The starting design was a 72-residue, three-helix minibinder against a hemerythrin-like domain-containing protein from Actinomycetes.

Target sequence: MPVADRVRHGGARAGDTAITTPTPDTARARALADELREVHRRLRAALDLALDADPDDLDADPARDPLLYCWGFCAALEGHHRSEDDRLFPLLLRAHPDLAPVVGQLRQDHRMIDHLLGSLREAIRSGADADERARHLEGVAAIMESHFRFEERRVLPLLDALDPGDVPEPHELYGPLA

Starting binder sequence: MFRRWMREREAAGMSQEEFWEAVQAMFAEAFLEILEVRRRNGGSDPEEDRRIWREALGRIRAGLSRWAERSR

Backbone model:
Amino acid sequence: MPVADRVRHGGARAGDTAITTPTPDTARARALADELREVHRRLRAALDLALDADPDDLDADPARDPLLYCWGFCAALEGHHRSEDDRLFPLLLRAHPDLAPVVGQLRQDHRMIDHLLGSLREAIRSGADADERARHLEGVAAIMESHFRFEERRVLPLLDALDPGDVPEPHELYGPLA
Amino acid sequence: MFRRWMREREAAGMSQEEFWEAVQAMFAEAFLEILEVRRRNGGSDPEEDRRIWREALGRIRAGLSRWAERSR
Repeated sequence: MPVADRVRHGGARAGDTAITTPTPDTARARALADELREVHRRLRAALDLALDADPDDLDADPARDPLLYCWGFCAALEGHHRSEDDRLFPLLLRAHPDLAPVVGQLRQDHRMIDHLLGSLREAIRSGADADERARHLEGVAAIMESHFRFEERRVLPLLDALDPGDVPEPHELYGPLA
Repeated sequence: MFRRWMREREAAGMSQEEFWEAVQAMFAEAFLEILEVRRRNGGSDPEEDRRIWREALGRIRAGLSRWAERSR
């Protein structure tokens, strides 16, 4: 019954807990940054699988066809960039209008990569052998890696500023591998 | 198998763009499952890759058949 303990200095503990516990909005923003890094990691792994796929007895089992990895990689990367162009970048520009030159560069990179992916698919339709397909994939790899590093450097720190109440699900922002 | 799909696409009256849009989600889903299995198992598993691709190829074939039936 005595309330003398209510004024004791137990209050010194409340501030420390609040500092170390992210709010729901901060936790959501950190999750968005983690998801972008994870999708980029998955896309790098997908590219490596497409580069490492070896020919096998294609007539016996179509599920062993190494072209499946090339088609899968193209689909995943195009979907990733389309989701960013259509959903992520508009949200970033609303929160950071001064980011417009960076977003413009990112969209230009997406158009270049999409062009290279289209060239890869056309080469496949024209009967490209494994060496020609690898050369196309290596060209995409160089531009994709430079693009991912630039994007992560310029965009990840700003994901905290997105409006947490209306941020779409990760697959809407980052594509099919999210 | 790719040339067979192009013949089936043409028979169903689909453009190449319509075909790619219809199947790219299935390819991406298969790839995501392959990457998740690889991560869980600590390495590549060709028999699991083959199973996953076979399921995706089955879904693509079923979709093409449904379009061909509706076009008649």

The binder's second helix lay across the target's helices, with W20, F27, F31, L32 and L35 forming a hydrophobic stripe. Its third helix rested on target L68, Y69 and the loop preceding them, and its N-terminus reached target P62, D65 and W71. All structures and effects on binding described here were computed, so they are plausible estimates rather than measurements. Each variant was compared with the baseline, the best design up to that round.

## Round 1: W20Y and F31H

Binder W20 lay against target W71, C74, A75 and R121 and hydrogen-bonded to E78, while binder F31 sat among target A46, L49, Y69, G72 and F73. With W20Y and F31H together, the design ranked far lower. No reliable pose emerged. A smaller ring at 20, a polar ring in hydrophobic surroundings at 31, or both could have been responsible.

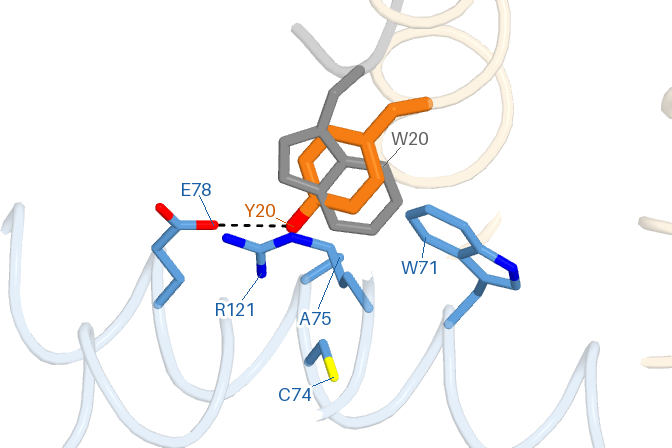
W20Y near target W71, E78 and R121, with the old side chain in gray, the new one in orange and target residues in blue. Each close-up shows one of several predicted models, with close polar atoms joined by dashes; the text counts only contacts that most of the models share.

## Round 2: L32I

L32I replaced a binder leucine that touched target R42 and L177. Predicted affinity fell sharply, and the binder could not be placed with confidence. Isoleucine branches closer to the backbone, which may have suited this helical site poorly.

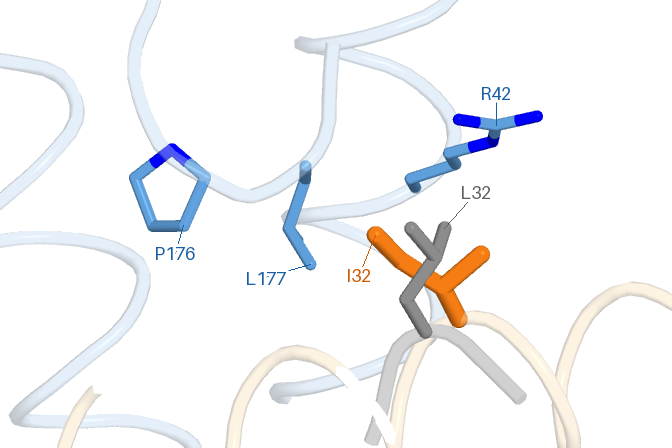
L32I beside target R42, P176 and L177.

## Round 3: R50K

In the third helix, R50K replaced an arginine lying against target A63 and the similarly charged R64. The variant ranked higher and became the baseline. Binder K50 remained near target R64 but formed a salt bridge with target D61, and binder E47 gained one with target R64. Better charge pairing probably helped in this background.

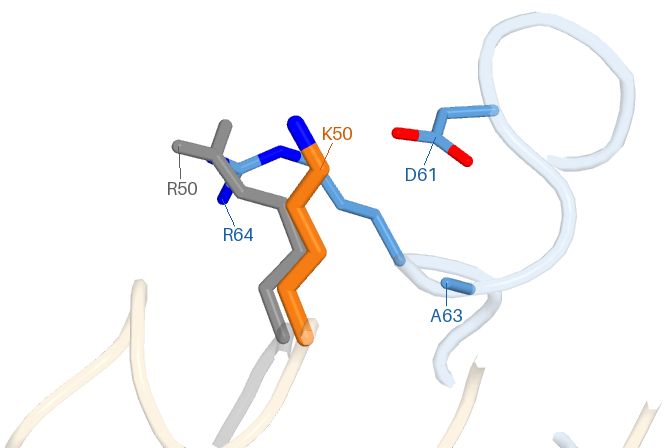
R50K with target D61, A63 and R64.

## Round 4: E36R and K50R

E36R and K50R changed binder residues that formed salt bridges with target R42 and D61, respectively. The calculation strongly disfavored the pair and gave no dependable pose. Because K50R only restored the starting residue, the size of the loss pointed to E36R, which would put a positive charge beside target R42.

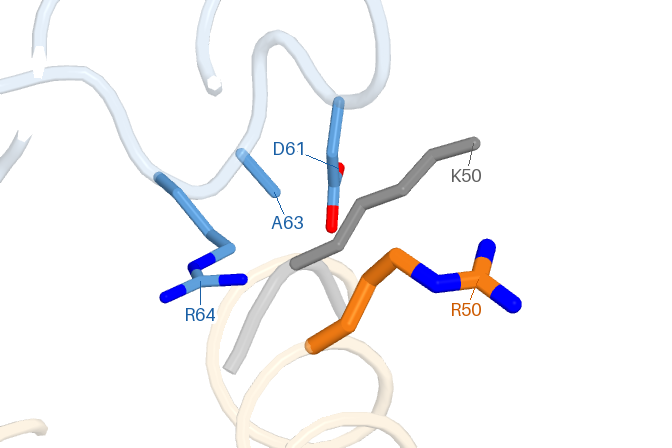
K50R near target D61, A63 and R64.

## Round 5: R39H

Binder R39 paired with target E38 while lying close to the positive target residues R41 and R42. The R39H variant was predicted to bind much more weakly. Its placement was uncertain, but a shorter, mostly neutral histidine would presumably forfeit the salt bridge.

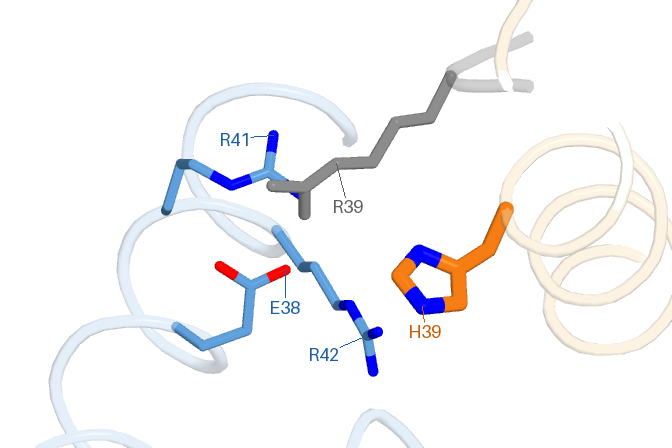
R39H laid onto the earlier design's pose, with target E38, R41 and R42.

## Round 6: F27S

F27S exchanged the binder ring covering target W71 and G72 for serine. A large predicted loss followed, without a credible pose. A small polar side chain likely left this nonpolar patch uncovered.

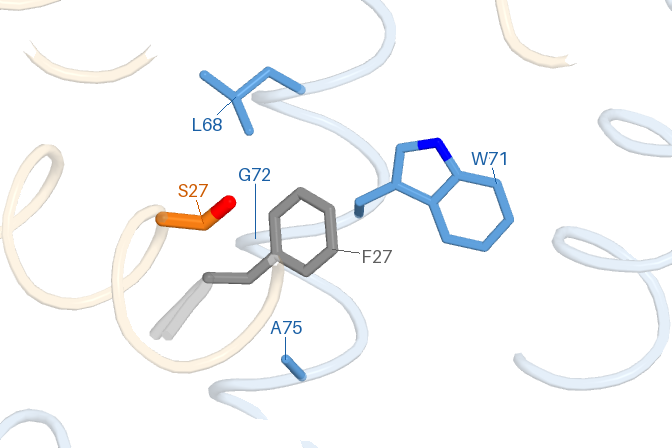
F27S facing target L68, W71, G72 and A75.

## Round 7: Q16S and F27I

F27I replaced the same ring, and Q16S shortened a binder side chain hydrogen-bonded to target R125. The design ranked far below the baseline and had no well-defined pose. Serine may have been too short, or isoleucine a poor substitute for a flat ring, but the effects were not separated.

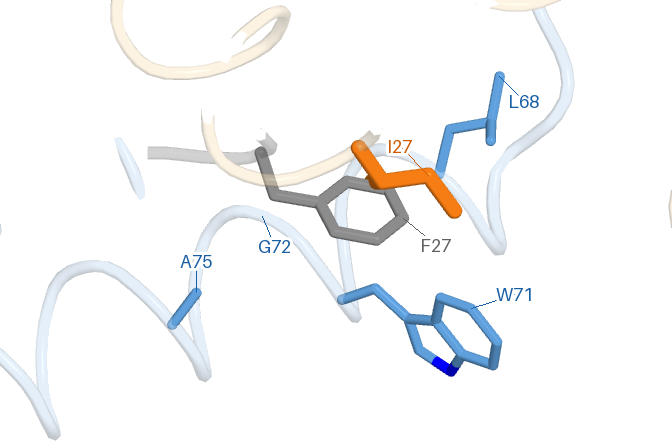
F27I facing target L68, W71, G72 and A75.

## Round 8: R3T and F31I

R3T changed a binder residue with no lasting target contact, and F31I replaced the ring among target A46, L49, Y69, G72 and F73. Predicted affinity rose substantially, and both replacements were carried forward. Binder T3 made no steady contact either, while I31 touched target Y69, G72 and L177. A more compact hydrophobic residue may have seated the helix better, although this round alone could not assign the credit.

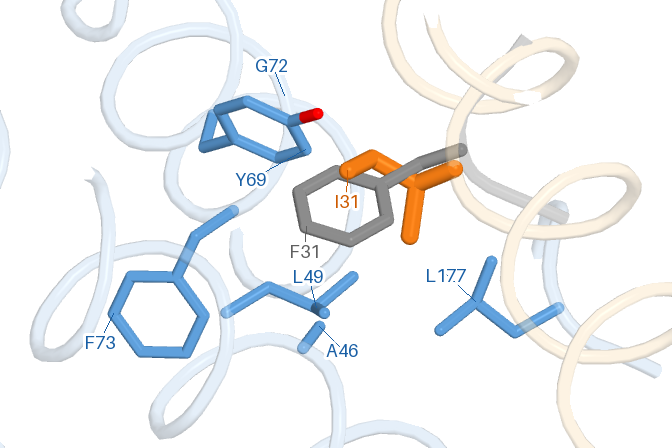
F31I among target A46, L49, Y69, G72, F73 and L177.

## Round 9: T3R and K50R

T3R restored arginine at a binder position without steady contacts, and K50R replaced the lysine paired with target D61. The ranking was essentially unchanged, and the baseline was kept. Binder R3 found no steady partner, and R50 lay against target A63 and R64 without the salt bridge. This variant differed from the start only by F31I, which tied the previous round's gain to that replacement.

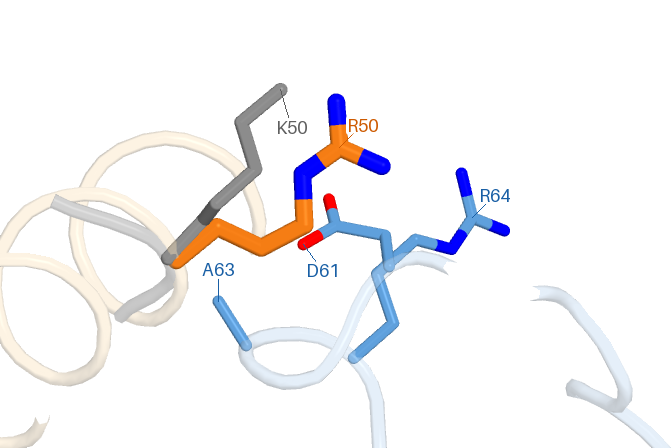
K50R alongside target D61, A63 and R64.

## Round 10: A28I and K50H

A28I enlarged a binder alanine nestled against target A75, A76 and P176, while K50H replaced the partner of target D61. Together they produced a large predicted loss. Binder I28 kept the same neighbors, and H50 hydrogen-bonded to target R64 in place of the salt bridge. Binder I34 gained contact with target L49, but binder W20 lost target E78 and R121, and binder I31 lost target L177. Extra bulk at 28 may have nudged the helix, though histidine could also have contributed.

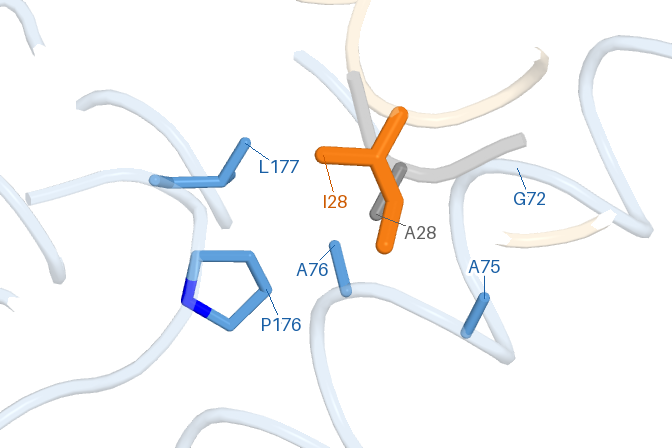
A28I near target A75, A76 and P176.

## Round 11: F27M and L32R

F27M replaced the binder ring on target L68, W71 and G72, and L32R replaced the leucine on target R42 and L177. Predicted affinity fell steeply. Binder M27 no longer reached target L68, and binder R32 retained only target L177. Binder M1 and R54 also lost their packing against target L68 and A63, respectively. Both the missing ring and a positive charge near target R42 were plausible causes.

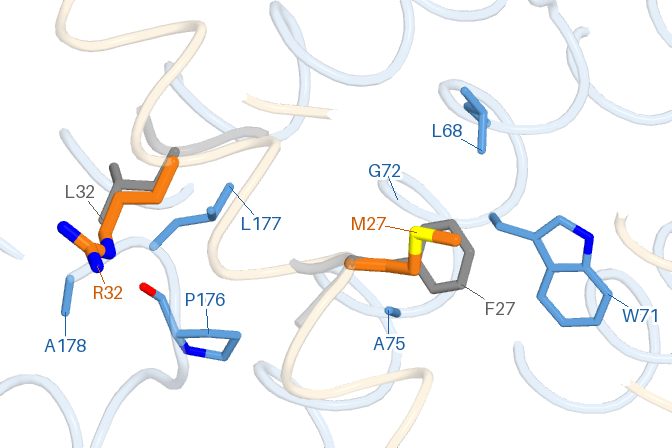
F27M and L32R with target L68, W71, G72 and L177.

## Round 12: K50R

K50R alone replaced the binder lysine that paired with target D61 and touched target R64. The variant ranked about level with the baseline and was not adopted. Arginine stayed against target R64 and lacked the salt bridge, suggesting that the advantage of lysine in round 3 depended on the rest of the interface.

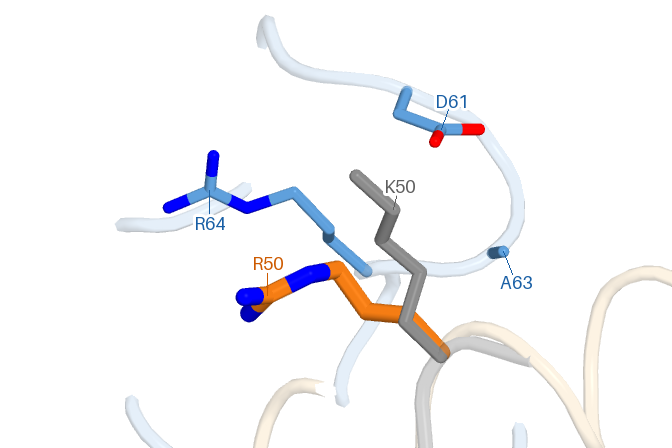
K50R next to target D61, A63 and R64.

## Round 13: T3R and W5L

T3R and W5L changed two residues of the binder's first helix, neither in steady contact with the target. The variant was predicted to bind more tightly and became the baseline. Binder R3 now touched target L67, while L5 made no lasting contact. Binder M1 and F2 gained backbone hydrogen bonds to target D65, and F2 reached target L68, although binder I31 and K50 lost contact with target L177 and R64, respectively. Since T3R had appeared neutral in round 9, W5L may have let the N-terminus settle differently, alone or together with the arginine.

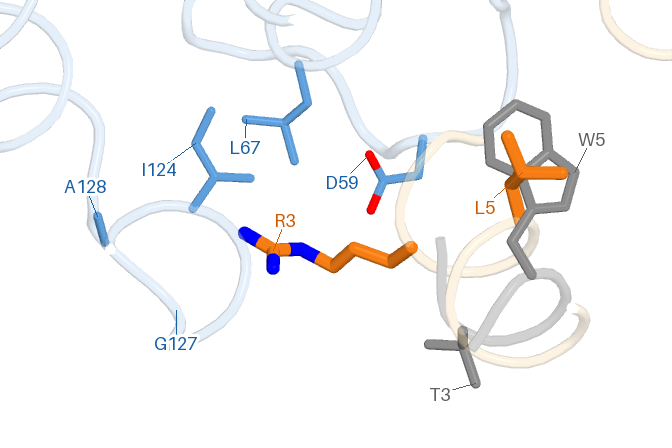
T3R and W5L near target D59, L67 and I124, with the old binder laid onto the new pose.

## Round 14: L35E and R39T

L35E replaced a binder leucine resting on target R42, A45, A46 and L49, and R39T removed the partner of target E38. This combination ranked far lower. Binder E35 formed salt bridges with target R41 and R42 but also approached the negative E38, and binder T39 had no steady partner. The pose shifted: binder Q24 gained contacts, while F27 left target L68 and W71 for A46. The new salt bridges apparently did not make up for the lost packing and charge pair.

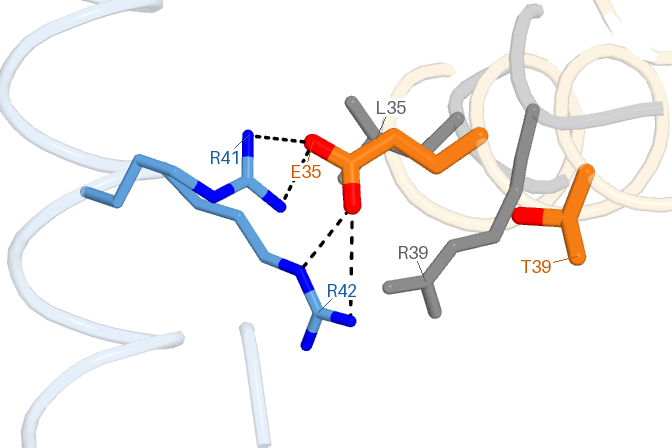
L35E and R39T near target R41 and R42, with the old binder laid onto the new pose.

## Round 15: R38V

R38V shortened a binder arginine that leaned on target L49. The calculation strongly disfavored it, leaving the pose unresolved. Valine may have lacked the reach of arginine's aliphatic stem, and it is also less suited to a helix.

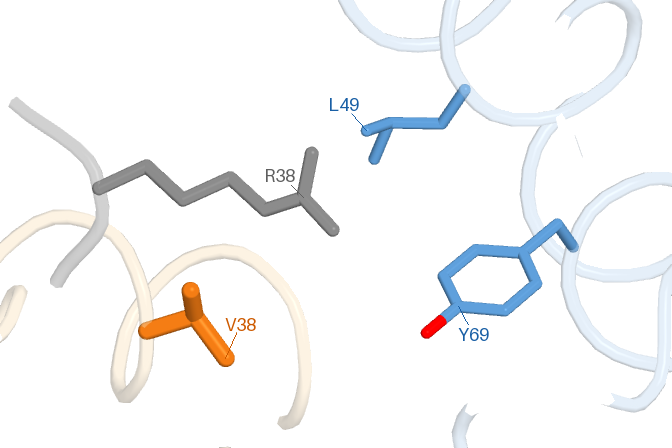
R38V laid onto the earlier design's pose, with target L49 and Y69.

## Round 16: I34E and E36F

I34E replaced a binder residue that grazed target L49 and Y69, and E36F replaced one only lightly touching target R42. Predicted binding was much weaker, with no trustworthy pose, and the baseline stood. Such slight contacts did not explain the loss, though a charge beside the hydrophobic stripe may have disturbed the binder's own packing.

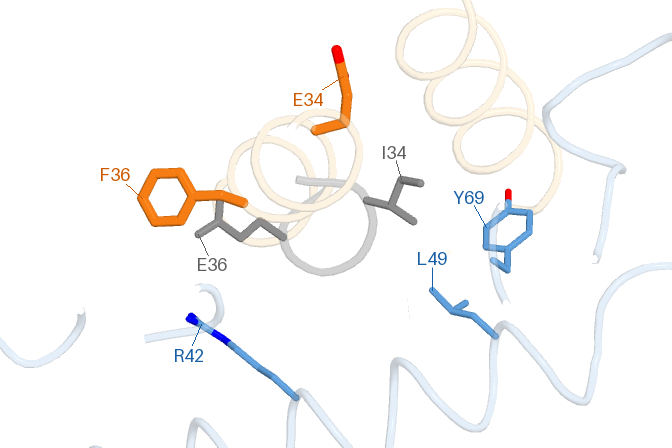
I34E and E36F laid onto the earlier design's pose, with target R42, L49 and Y69.

## Final design and target preferences

The best design came from round 13 and differed from the start by W5L, F31I and R50K. It ranked far higher than the start, with a confidently predicted interface.

Final binder sequence: MFRRLMREREAAGMSQEEFWEAVQAMFAEAILEILEVRRRNGGSDPEEDKRIWREALGRIRAGLSRWAERSR

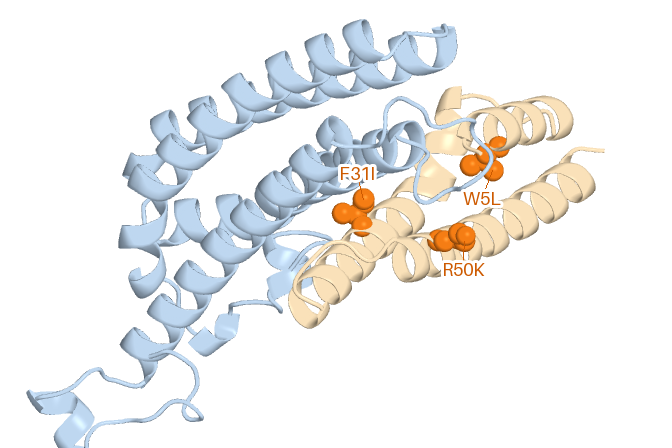
The final complex, with the target in pale blue, the binder in pale orange and side chains that differ from the start as orange spheres.

The predictions favored a closely fitted hydrophobic face on the binder's second helix: phenylalanine at 27 over target W71 and G72, compact isoleucine at 31 against target Y69, and leucine at 32 by target R42 and L177. Long arginines were preferred at 38 and 39, reaching target L49 and E38. Keeping binder W20, a small A28 and a nonpolar L35 was also favored, although these were changed only in pairs.

At the edges, the best model had leucine at binder position 5 and the N-terminal backbone bonded to target D65. Binder D49 and W53 hydrogen-bonded to target Y69 but were never varied, and position 50 accepted lysine or arginine once I31 was present. Variants that put polar or charged residues into the hydrophobic face, removed the ring at 27, or added positive charge near target R42 were all disfavored.